Side-chain requirements of a minibinder for ribosome hibernation promoting factor

A protein surface that mixes exposed aromatic and aliphatic side chains with charged ones poses a chemical problem: a binder must cover the nonpolar groups without stranding a charge or an unpaired hydrogen-bonding group away from water. Such a surface, formed by helices, strands and loops, was examined here on the ribosome hibernation promoting factor of an unclassified Candidatus Dadabacteria organism. All structures and outcomes were computed, and none was measured by experiment.

Target sequence, possibly one domain of the protein: MNIELIGKGIDVSEDLKSYVEHKLSTFEQHLREVGEGEVEVVVTLNVEKHRQRHRVDIDVYLKTPGGGALHAWEESNDIYMSLEFALDDIEKQLNRLKERRLERRKEIAREKTKSHNEEVSSSPLELVVEEKFPILKPISVEEALMVLQDEGRFFLPFRNAETGEISVIYRKKSGKYGLVSS

Starting binder, 70 residues in three helices: DDDDDDDAMDEILRAFKRFIREYAGNLEFIRKVLEAFKEDGFNREIIRIAEKYFRKIERIKEERERFQQQ

Computed backbone of the complex, before any changes:
Amino acid sequence: MNIELIGKGIDVSEDLKSYVEHKLSTFEQHLREVGEGEVEVVVTLNVEKHRQRHRVDIDVYLKTPGGGALHAWEESNDIYMSLEFALDDIEKQLNRLKERRLERRKEIAREKTKSHNEEVSSSPLELVVEEKFPILKPISVEEALMVLQDEGRFFLPFRNAETGEISVIYRKKSGKYGLVSS
Amino acid sequence: DDDDDDDAMDEILRAFKRFIREYAGNLEFIRKVLEAFKEDGFNREIIRIAEKYFRKIERIKEERERFQQQ
Repeated sequence: MNIELIGKGIDVSEDLKSYVEHKLSTFEQHLREVGEGEVEVVVTLNVEKHRQRHRVDIDVYLKTPGGGALHAWEESNDIYMSLEFALDDIEKQLNRLKERRLERRKEIAREKTKSHNEEVSSSPLELVVEEKFPILKPISVEEALMVLQDEGRFFLPFRNAETGEISVIYRKKSGKYGLVSS
Repeated sequence: DDDDDDDAMDEILRAFKRFIREYAGNLEFIRKVLEAFKEDGFNREIIRIAEKYFRKIERIKEERERFQQQ
């Protein structure tokens, strides 16, 4: 398994490189079950520090007769968390590939061309953006409650203007509302 | 009401996943939120899934610490 690690906006330390290689080694058996020969994996780390955006893209190039590539990306405020979430998405794709290969071998025994492909996009497409009360804009508890009710949400993280801390307001089963402060 | 339960569960789970990802740097806060939901008797299956994601974050932080000590 060949691993390439690309950093954008971040210096890839030896600790981070070793961590990525360690996590990918746990997938090696899975990759061997669906690919033939050497599998190439490219991990791209893209960090925008002033926006707390740590994005990880994982591209897996399988050496198969029909060709094959897997791609997943995740973004959070912690590069290690983004990596783990993206790896989970890749694992789901690998599991679906294994299921499809098993079905394909049975299909070749009957008749082909009719293959149900459950393409599962693993990218949580969204990006930026749902505006979920950015950390930079505090609101009052009353305002947070109004947002919770207006958007029909069960809970809402927000920055509390009265305390300056991140809090969660949520709807209790009783019909009242609870508040959890950090 | 009955079909709404499944949609509400999916929405809550997505919101938990986003919350955990966004606030992954503050495990104690996430724990407080999950405990509050558990004490309220919130849907046990959703809480179980959310706790699974929380433990994954804990393992990631522990694993990162071990690598940094090498």

Each mutant was made from, and compared with, the best design up to that point, termed the baseline. Mutations always refer to the binder.

The mutant Phe19Tyr/Val33Glu/Glu63Ile showed a steep drop in predicted affinity and yielded no reliable model of the complex. In the baseline, binder Phe19 (first helix) and Val33 (second helix) covered a nonpolar patch formed by target Phe155, Pro157, Val168 and Val180, while Glu63 (third helix) paired with target Lys23. Polar groups may have been costly on that patch, but the loss of the salt bridge could also have contributed.

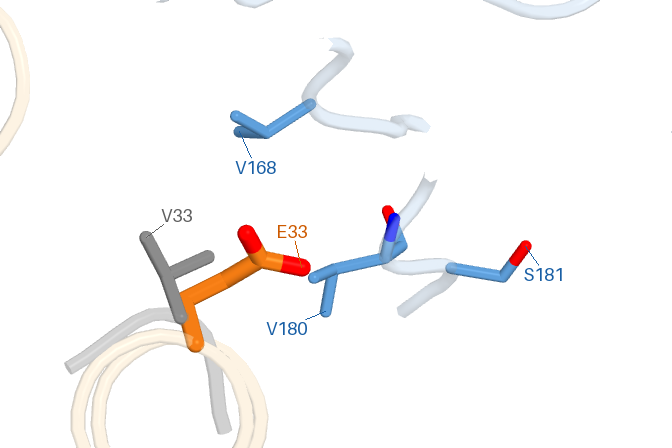
Val33Glu near target Val168, Val180 and Ser181, with the mutant laid onto the earlier pose and the old side chain in gray, the new in orange and target residues in blue. Here and below, any dashes link polar atoms that lie close in one sampled model; the text counts only contacts that most of the models share.

As a variant of the baseline, Glu11Asp/Phe19Arg/Phe67Asp was predicted to be a far weaker binder, again without a dependable pose. Binder Glu11 had made no lasting contact. The likelier cause was the exchange of two rings for charges, one at position 19 and one at the far end of the third helix, where Phe67 had rested on target Ser18, Tyr19 and His22.

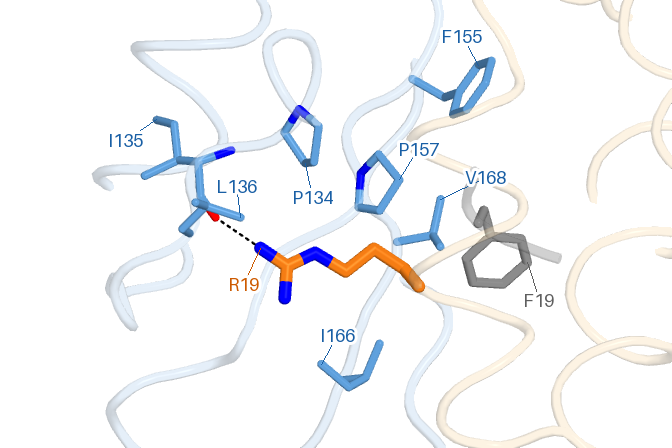
Phe19Arg among target Leu136, Phe155, Pro157, Ile166 and Val168.

When the binder took on Arg18Ala/Tyr23Phe/Asp40Asn, the result was a predicted loss of binding. In the first helix, Ala18 removed a like-charge approach to target Arg153, and Phe23 kept the tyrosine's contacts with target Pro157 and Ile166. Asn40, ending the second helix, traded a hydrogen bond to the backbone of target Lys173 for one to Tyr170, and binder Glu22 lost its backbone bond to target Asn77. These lost bonds may have mattered, although no single mutation could be blamed.

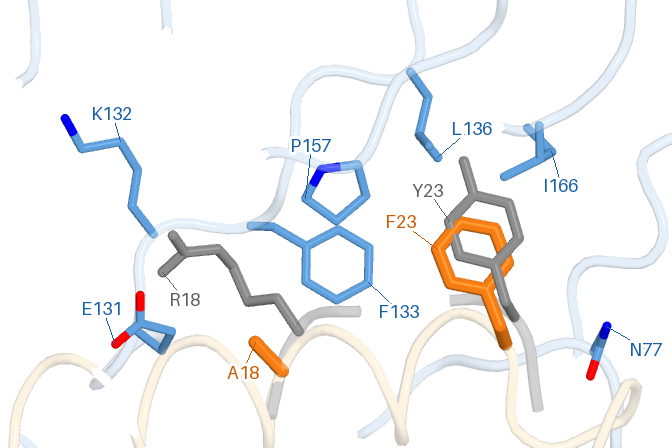
Tyr23Phe and Arg18Ala with target Phe133, Leu136, Pro157 and Ile166.

With Val33Phe/Asp40Tyr/Lys61Met on the binder, predicted binding fell far below the baseline, and no placement could be trusted. Rings may have crowded the second helix where Val33 had met target Val168 and Val180 and Asp40 had met target Lys172 and Lys173. The effect of replacing Lys61, which had lain against target Met81, could not be separated from theirs.

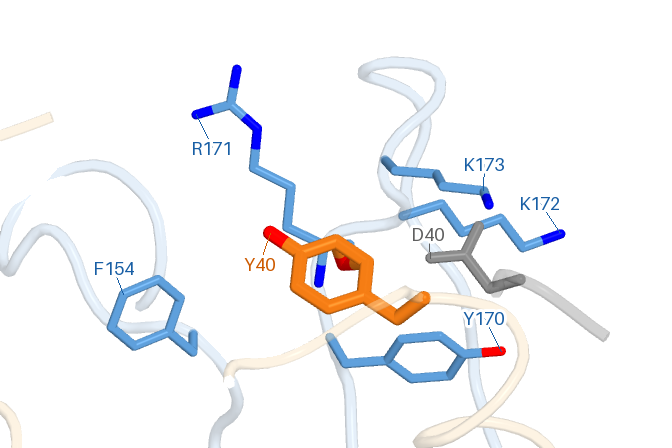
Asp40Tyr beside target Tyr170, Lys172 and Lys173.

The mutant Lys32Thr registered a decline in predicted affinity. Threonine at this second-helix position still touched target Val180 but lacked the lysine's hydrogen bond to the backbone of target Ser181. The shorter side chain presumably could not reach it, and a new contact between binder Arg18 and target Phe133 did not compensate.

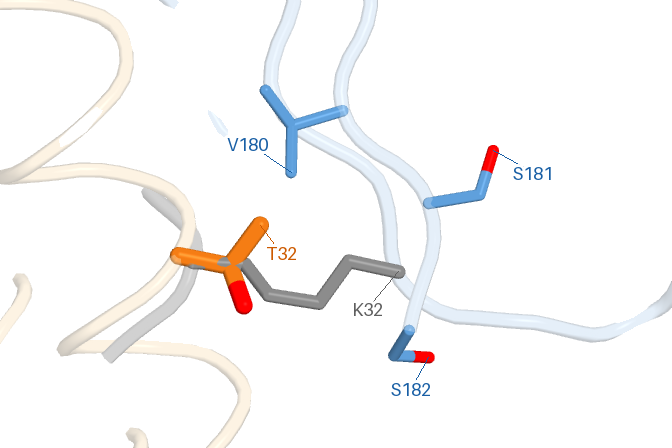
Lys32Thr next to target Val180, Ser181 and Ser182.

Relative to the baseline, Asn26His was predicted to be about equally effective and was not retained. Asn26, in the loop after the first helix, had only grazed target Ser182, and histidine found no steady partner, which suggested that this position contributed little. Elsewhere, binder Asp40 shifted its hydrogen bond from target Lys173 to Tyr170, so that exchange was not necessarily costly.

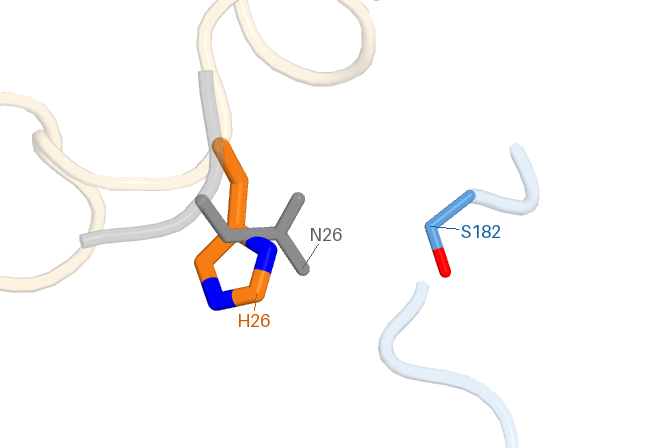
Asn26His near target Ser182.

Introducing Ala15Ile/Arg21Tyr/Phe37Leu resulted in a large predicted loss of binding and left the pose uncertain. Binder Ala15 and Phe37 had both contacted target Phe155, with Phe37 also reaching Tyr170, while Arg21 had formed a salt bridge with target Glu74 and lain on Phe85. Either the reshaped packing or the missing charge pair could have been responsible.

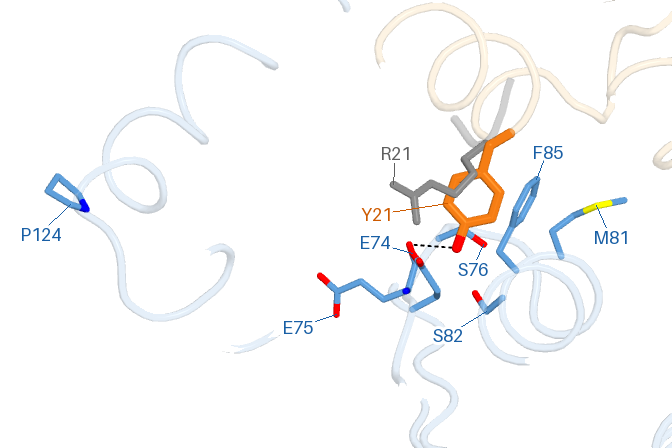
Arg21Tyr among target Glu74, Ser76, Met81 and Phe85.

With Glu22Arg on the binder, predicted binding rose, and this mutant became the baseline. Near the end of the first helix, Glu22 had offered a backbone hydrogen bond to target Asn77. Arg22 bonded to Asn77 backbone to backbone and also lay against target Phe133, while binder Gln68 gained a hydrogen bond to target Tyr80. A long cationic side chain suits an aromatic neighbor better than a carboxylate does, which probably contributed to the gain.

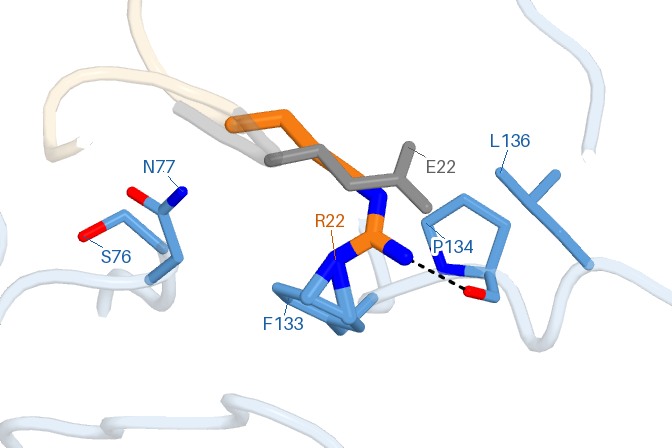
Glu22Arg with target Ser76, Asn77, Phe133 and Pro134.

The mutant Ala24His/Asn26Leu/Arg64Tyr came out far lower in predicted affinity and could not be placed with confidence. Binder Ala24, in the first loop, had fitted against target Met81 and Phe85 while bonding through its backbone to Asn77, and histidine may have been too large there. Asn26 had been peripheral, but the third helix also gave up the salt bridge from Arg64 to target Asp78.

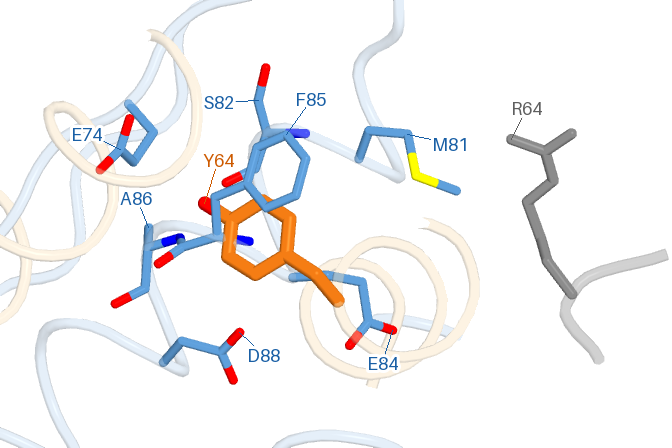
Arg64Tyr near target Met81, Glu84 and Phe85, with the mutant laid onto the earlier pose.

As a variant of the baseline, Phe42Leu/Ile60Glu/Arg64Trp was expected to bind about as well and was set aside. Leu42, in the second loop, kept target Phe154 but lost Tyr170. Glu60 replaced packing on target Met81 and Glu84 with a like-charge approach to Glu84 and Asp88. Trp64 retained contact with target Tyr19 and Tyr80 without the bridge to Asp78. That these losses cost so little suggested a tolerant third helix, although new contacts with target Ser76 and Phe154 may have offset them.

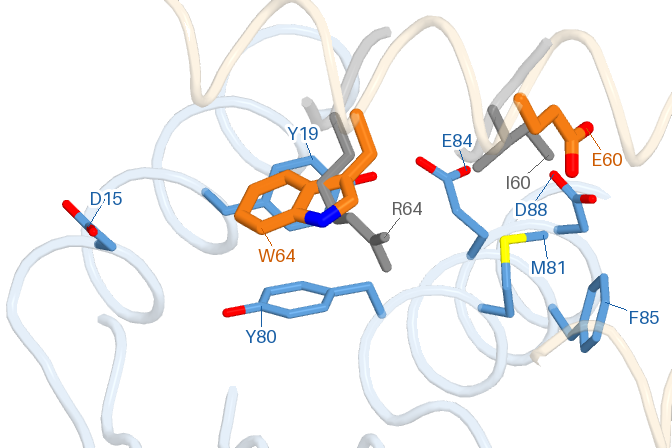
Arg64Trp and Ile60Glu with target Tyr19, Tyr80, Glu84 and Asp88.

Giving the binder Arg21Leu/Arg22Phe/Phe67Met produced essentially no change in predicted binding, and the baseline stood. Leu21 spread over target Ser76, Met81 and Phe85, while binder Lys17 took over the salt bridge to target Glu74 and added one to Asp89. Phe22 still met target Phe133, but Met67 kept only target Tyr19, and backbone bonds to target Asn77 disappeared. Gains and losses appeared to cancel.

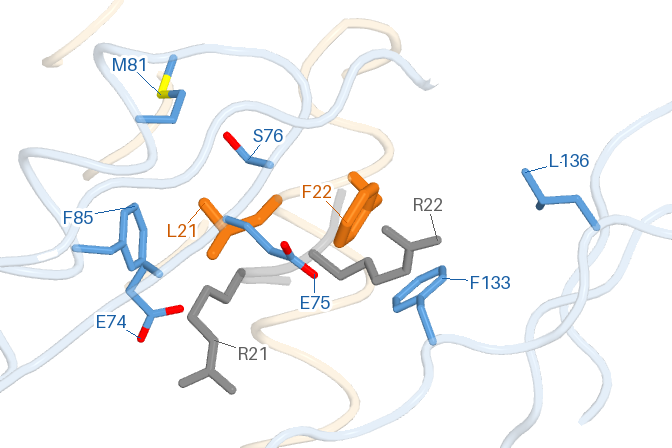
Arg22Phe and Arg21Leu with target Ser76, Met81, Phe85 and Phe133.

With Ala15Met/Phe29Met/Ala36Lys on the binder, predicted binding went down. Met15 still contacted target Phe155, and Lys36 kept target Tyr170 while adding Val180. The clearest loss was in the second helix, where Phe29 had spanned target Ile166 to Val168 and Val180 to Ser182, whereas methionine reached only Ile166 and Ser182. A broad ring probably covered these strands better than a flexible chain.

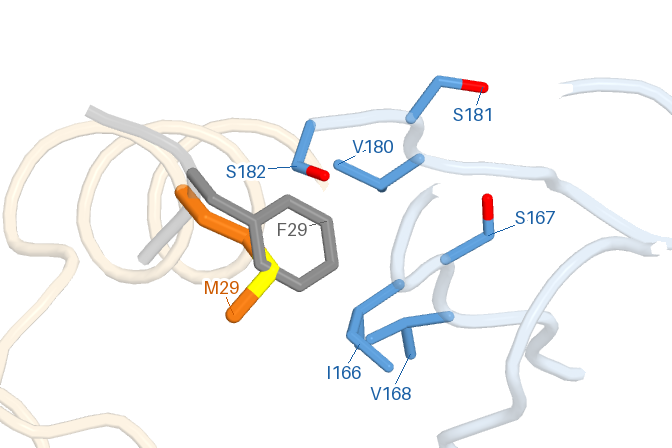
Phe29Met against target Ile166, Val168, Val180 and Ser182.

The mutant Arg21Lys/Asn43His/Ile57Leu showed higher predicted affinity and was carried forward. Lys21 preserved the contacts with target Glu74 and Phe85, and Leu57, in the third helix, those with target Met81 and Phe85. In the second loop, His43 reached target Phe154, where asparagine had lacked a partner. Binder Phe37 also gained Phe154, and Asp40 returned from target Tyr170 to Lys173. Fuller coverage of Phe154 was a plausible explanation, though the three mutations were not tested separately.

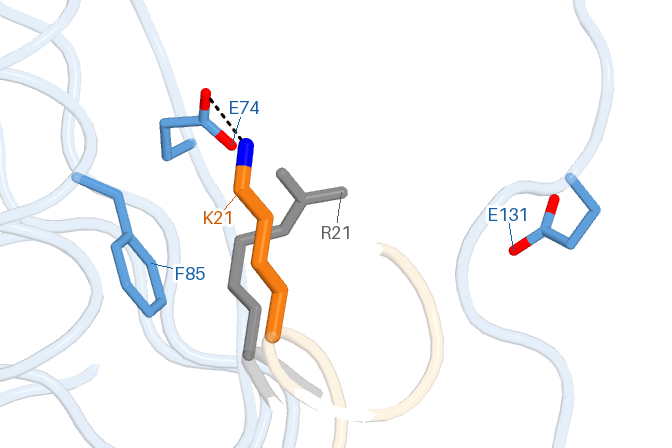
Arg21Lys with target Glu74, Phe85 and Glu131.

Compared with the new baseline, Phe16Leu/Phe19Ile/Arg64Tyr was modelled as a much weaker binder. Leu16 remained on target Phe155, but Ile19 no longer reached target Val168, and the second loop lost contacts with target Phe154 and Lys173. Tyr64 gave up target Asp78 while keeping Tyr19 and Tyr80 and adding a hydrogen bond to the latter. Since a tryptophan at 64 had been tolerated, the smaller first-helix side chains were the likelier cause.

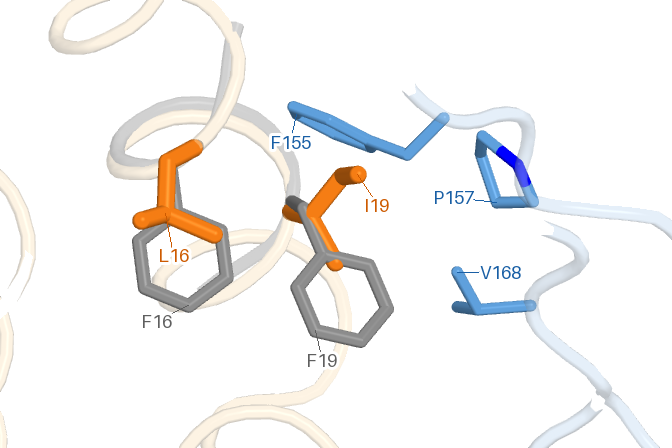
Phe19Ile and Phe16Leu against target Phe155, Pro157 and Val168.

When the binder carried Ala15Asn/Phe19Tyr/Glu63Asp, a large loss of binding was predicted. Asn15 only brushed target Phe155, and the shorter Asp63 lost the bridge to target Lys23. Tyr19 on the binder kept the phenylalanine's partners but brought a hydroxyl to a nonpolar patch, probably at a cost in desolvation. Binder Arg22, Phe37 and Asp40 also lost contacts with target Pro134, Phe154 and Lys173, respectively.

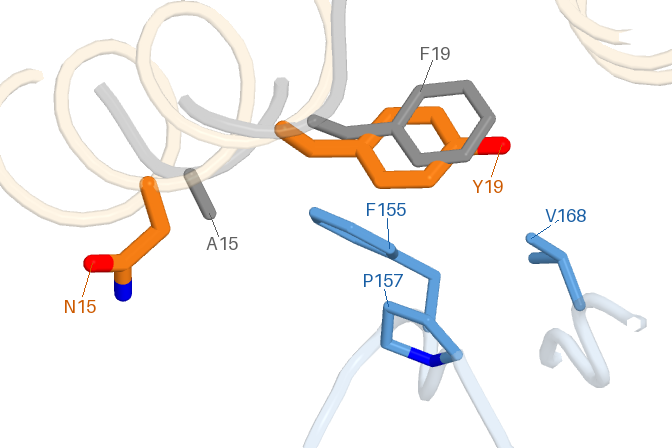
Phe19Tyr and Ala15Asn with target Phe155, Pro157 and Val168.

With Ala15Pro/Tyr23Phe/Ile60Leu on the binder, predicted binding went up, and all three mutations entered the baseline. Pro15 stayed on target Phe155, and Phe23 added target Leu136 to its contact with Ile166. Leu60 kept target Glu84 but lost Met81, binder Gln68 settled against target Tyr80, and the bridge from Glu63 to target Lys23 disappeared. Removing a hydroxyl beside aliphatic residues may have helped, but Tyr23Phe had also appeared in a mutant predicted to be weaker, so the credit remained with the combination.

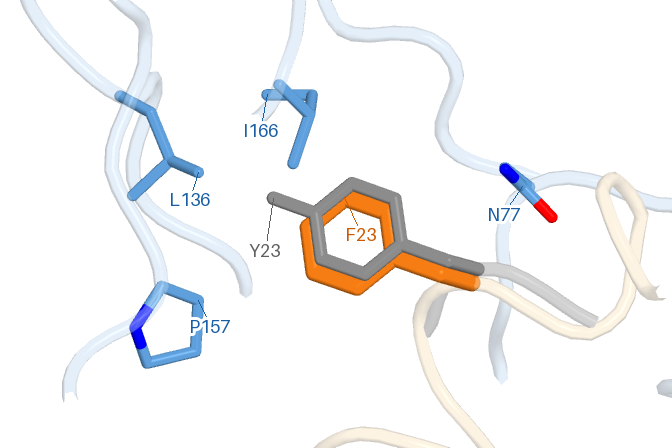
Tyr23Phe with target Asn77, Leu136, Pro157 and Ile166.

The mutant Ala24Thr showed a sharp fall in predicted affinity. Threonine still touched target Met81 and hydrogen bonded to Asn77, but it lost target Phe85. Binder Gly25 lost its backbone bond to Asn77, and Arg22 its bond to the backbone of target Pro134. The branched side chain apparently displaced a closely fitted loop, consistent with the earlier mutant bearing histidine here.

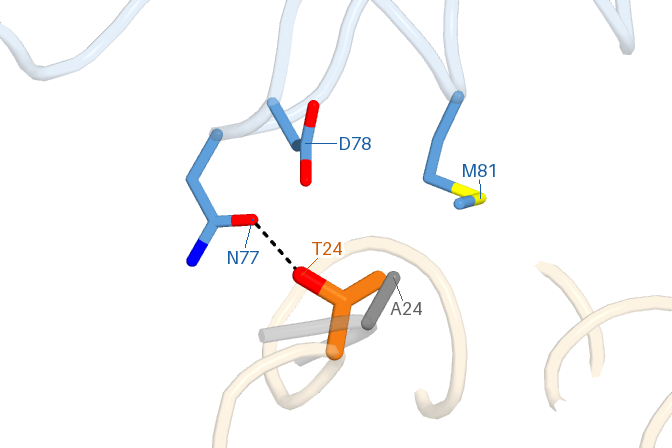
Ala24Thr near target Asn77, Asp78 and Met81, with the old binder laid onto the new pose.

As a variant of the baseline, Lys21Leu/Tyr53Gln/Lys61Ser was predicted to bind far more weakly. Third-helix positions 53 and 61 only skimmed target Phe85 and Met81, before and after. Leu21 broadened its packing and again ceded the salt bridge with target Glu74 to binder Lys17, while Arg22 and Ala24 lost backbone bonds to target Asn77. Similar changes had accompanied Leu21 earlier without penalty, so the contacts did not explain the size of this loss.

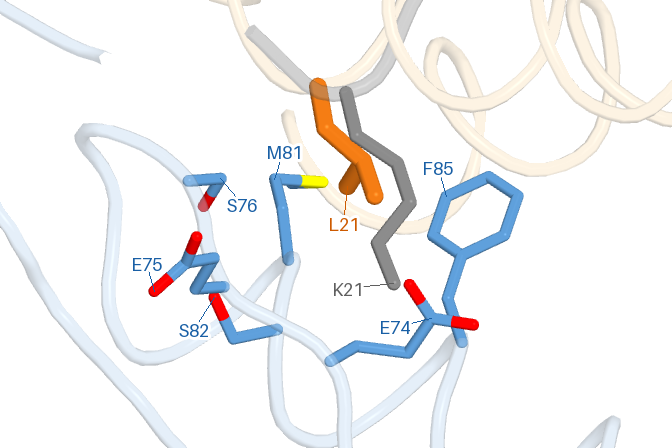
Lys21Leu among target Glu74, Ser76, Met81 and Phe85, with the old binder laid onto the new pose.

The best design therefore carried Ala15Pro/Arg21Lys/Glu22Arg/Tyr23Phe/Asn43His/Ile57Leu/Ile60Leu. Its interface was modelled with confidence, and it was predicted to bind far better than the starting design.

Final binder sequence: DDDDDDDAMDEILRPFKRFIKRFAGNLEFIRKVLEAFKEDGFHREIIRIAEKYFRKLERLKEERERFQQQ

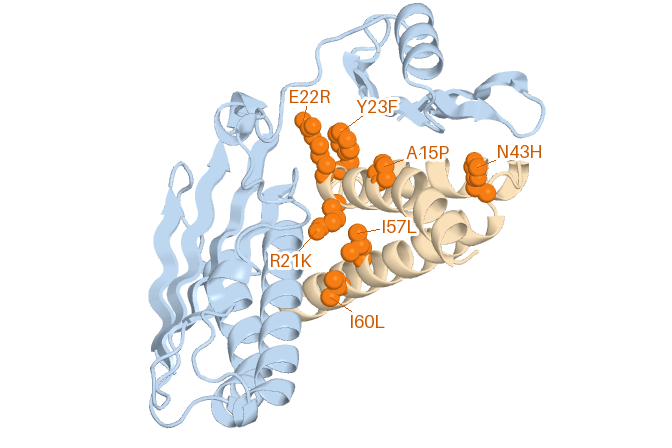
The final complex, with the target in pale blue, the binder in pale orange and the side chains that differ from the start as orange spheres.

Overall, the predictions favored nonpolar coverage of the target surface formed by Phe154, Phe155, Pro157, Ile166, Val168, Tyr170 and Val180. The binder supplied this through phenylalanines at 16, 19, 23, 29 and 37, compact residues at 15, 33 and 36, and Phe42 and His43 in the second loop. Every mutant that replaced Phe19 or Val33 was predicted to be far weaker, although each carried other mutations. Polar substitutions on this patch, and side chains that covered less of it, appeared best avoided.

The single mutants gave the firmest guidance, favoring arginine over glutamate at binder position 22 beside target Phe133, a lysine at 32 long enough to reach the backbone of target Ser181, and a small alanine at 24, where the loop met target Asn77 and added bulk was disfavored. A cation at binder position 21 suited target Glu74, though it was not indispensable. Position 26 and the third-helix positions 60, 64 and 67 appeared more permissive, and the predictions gave more reason to protect the aromatic patch and the close-fitting loop than any one salt bridge.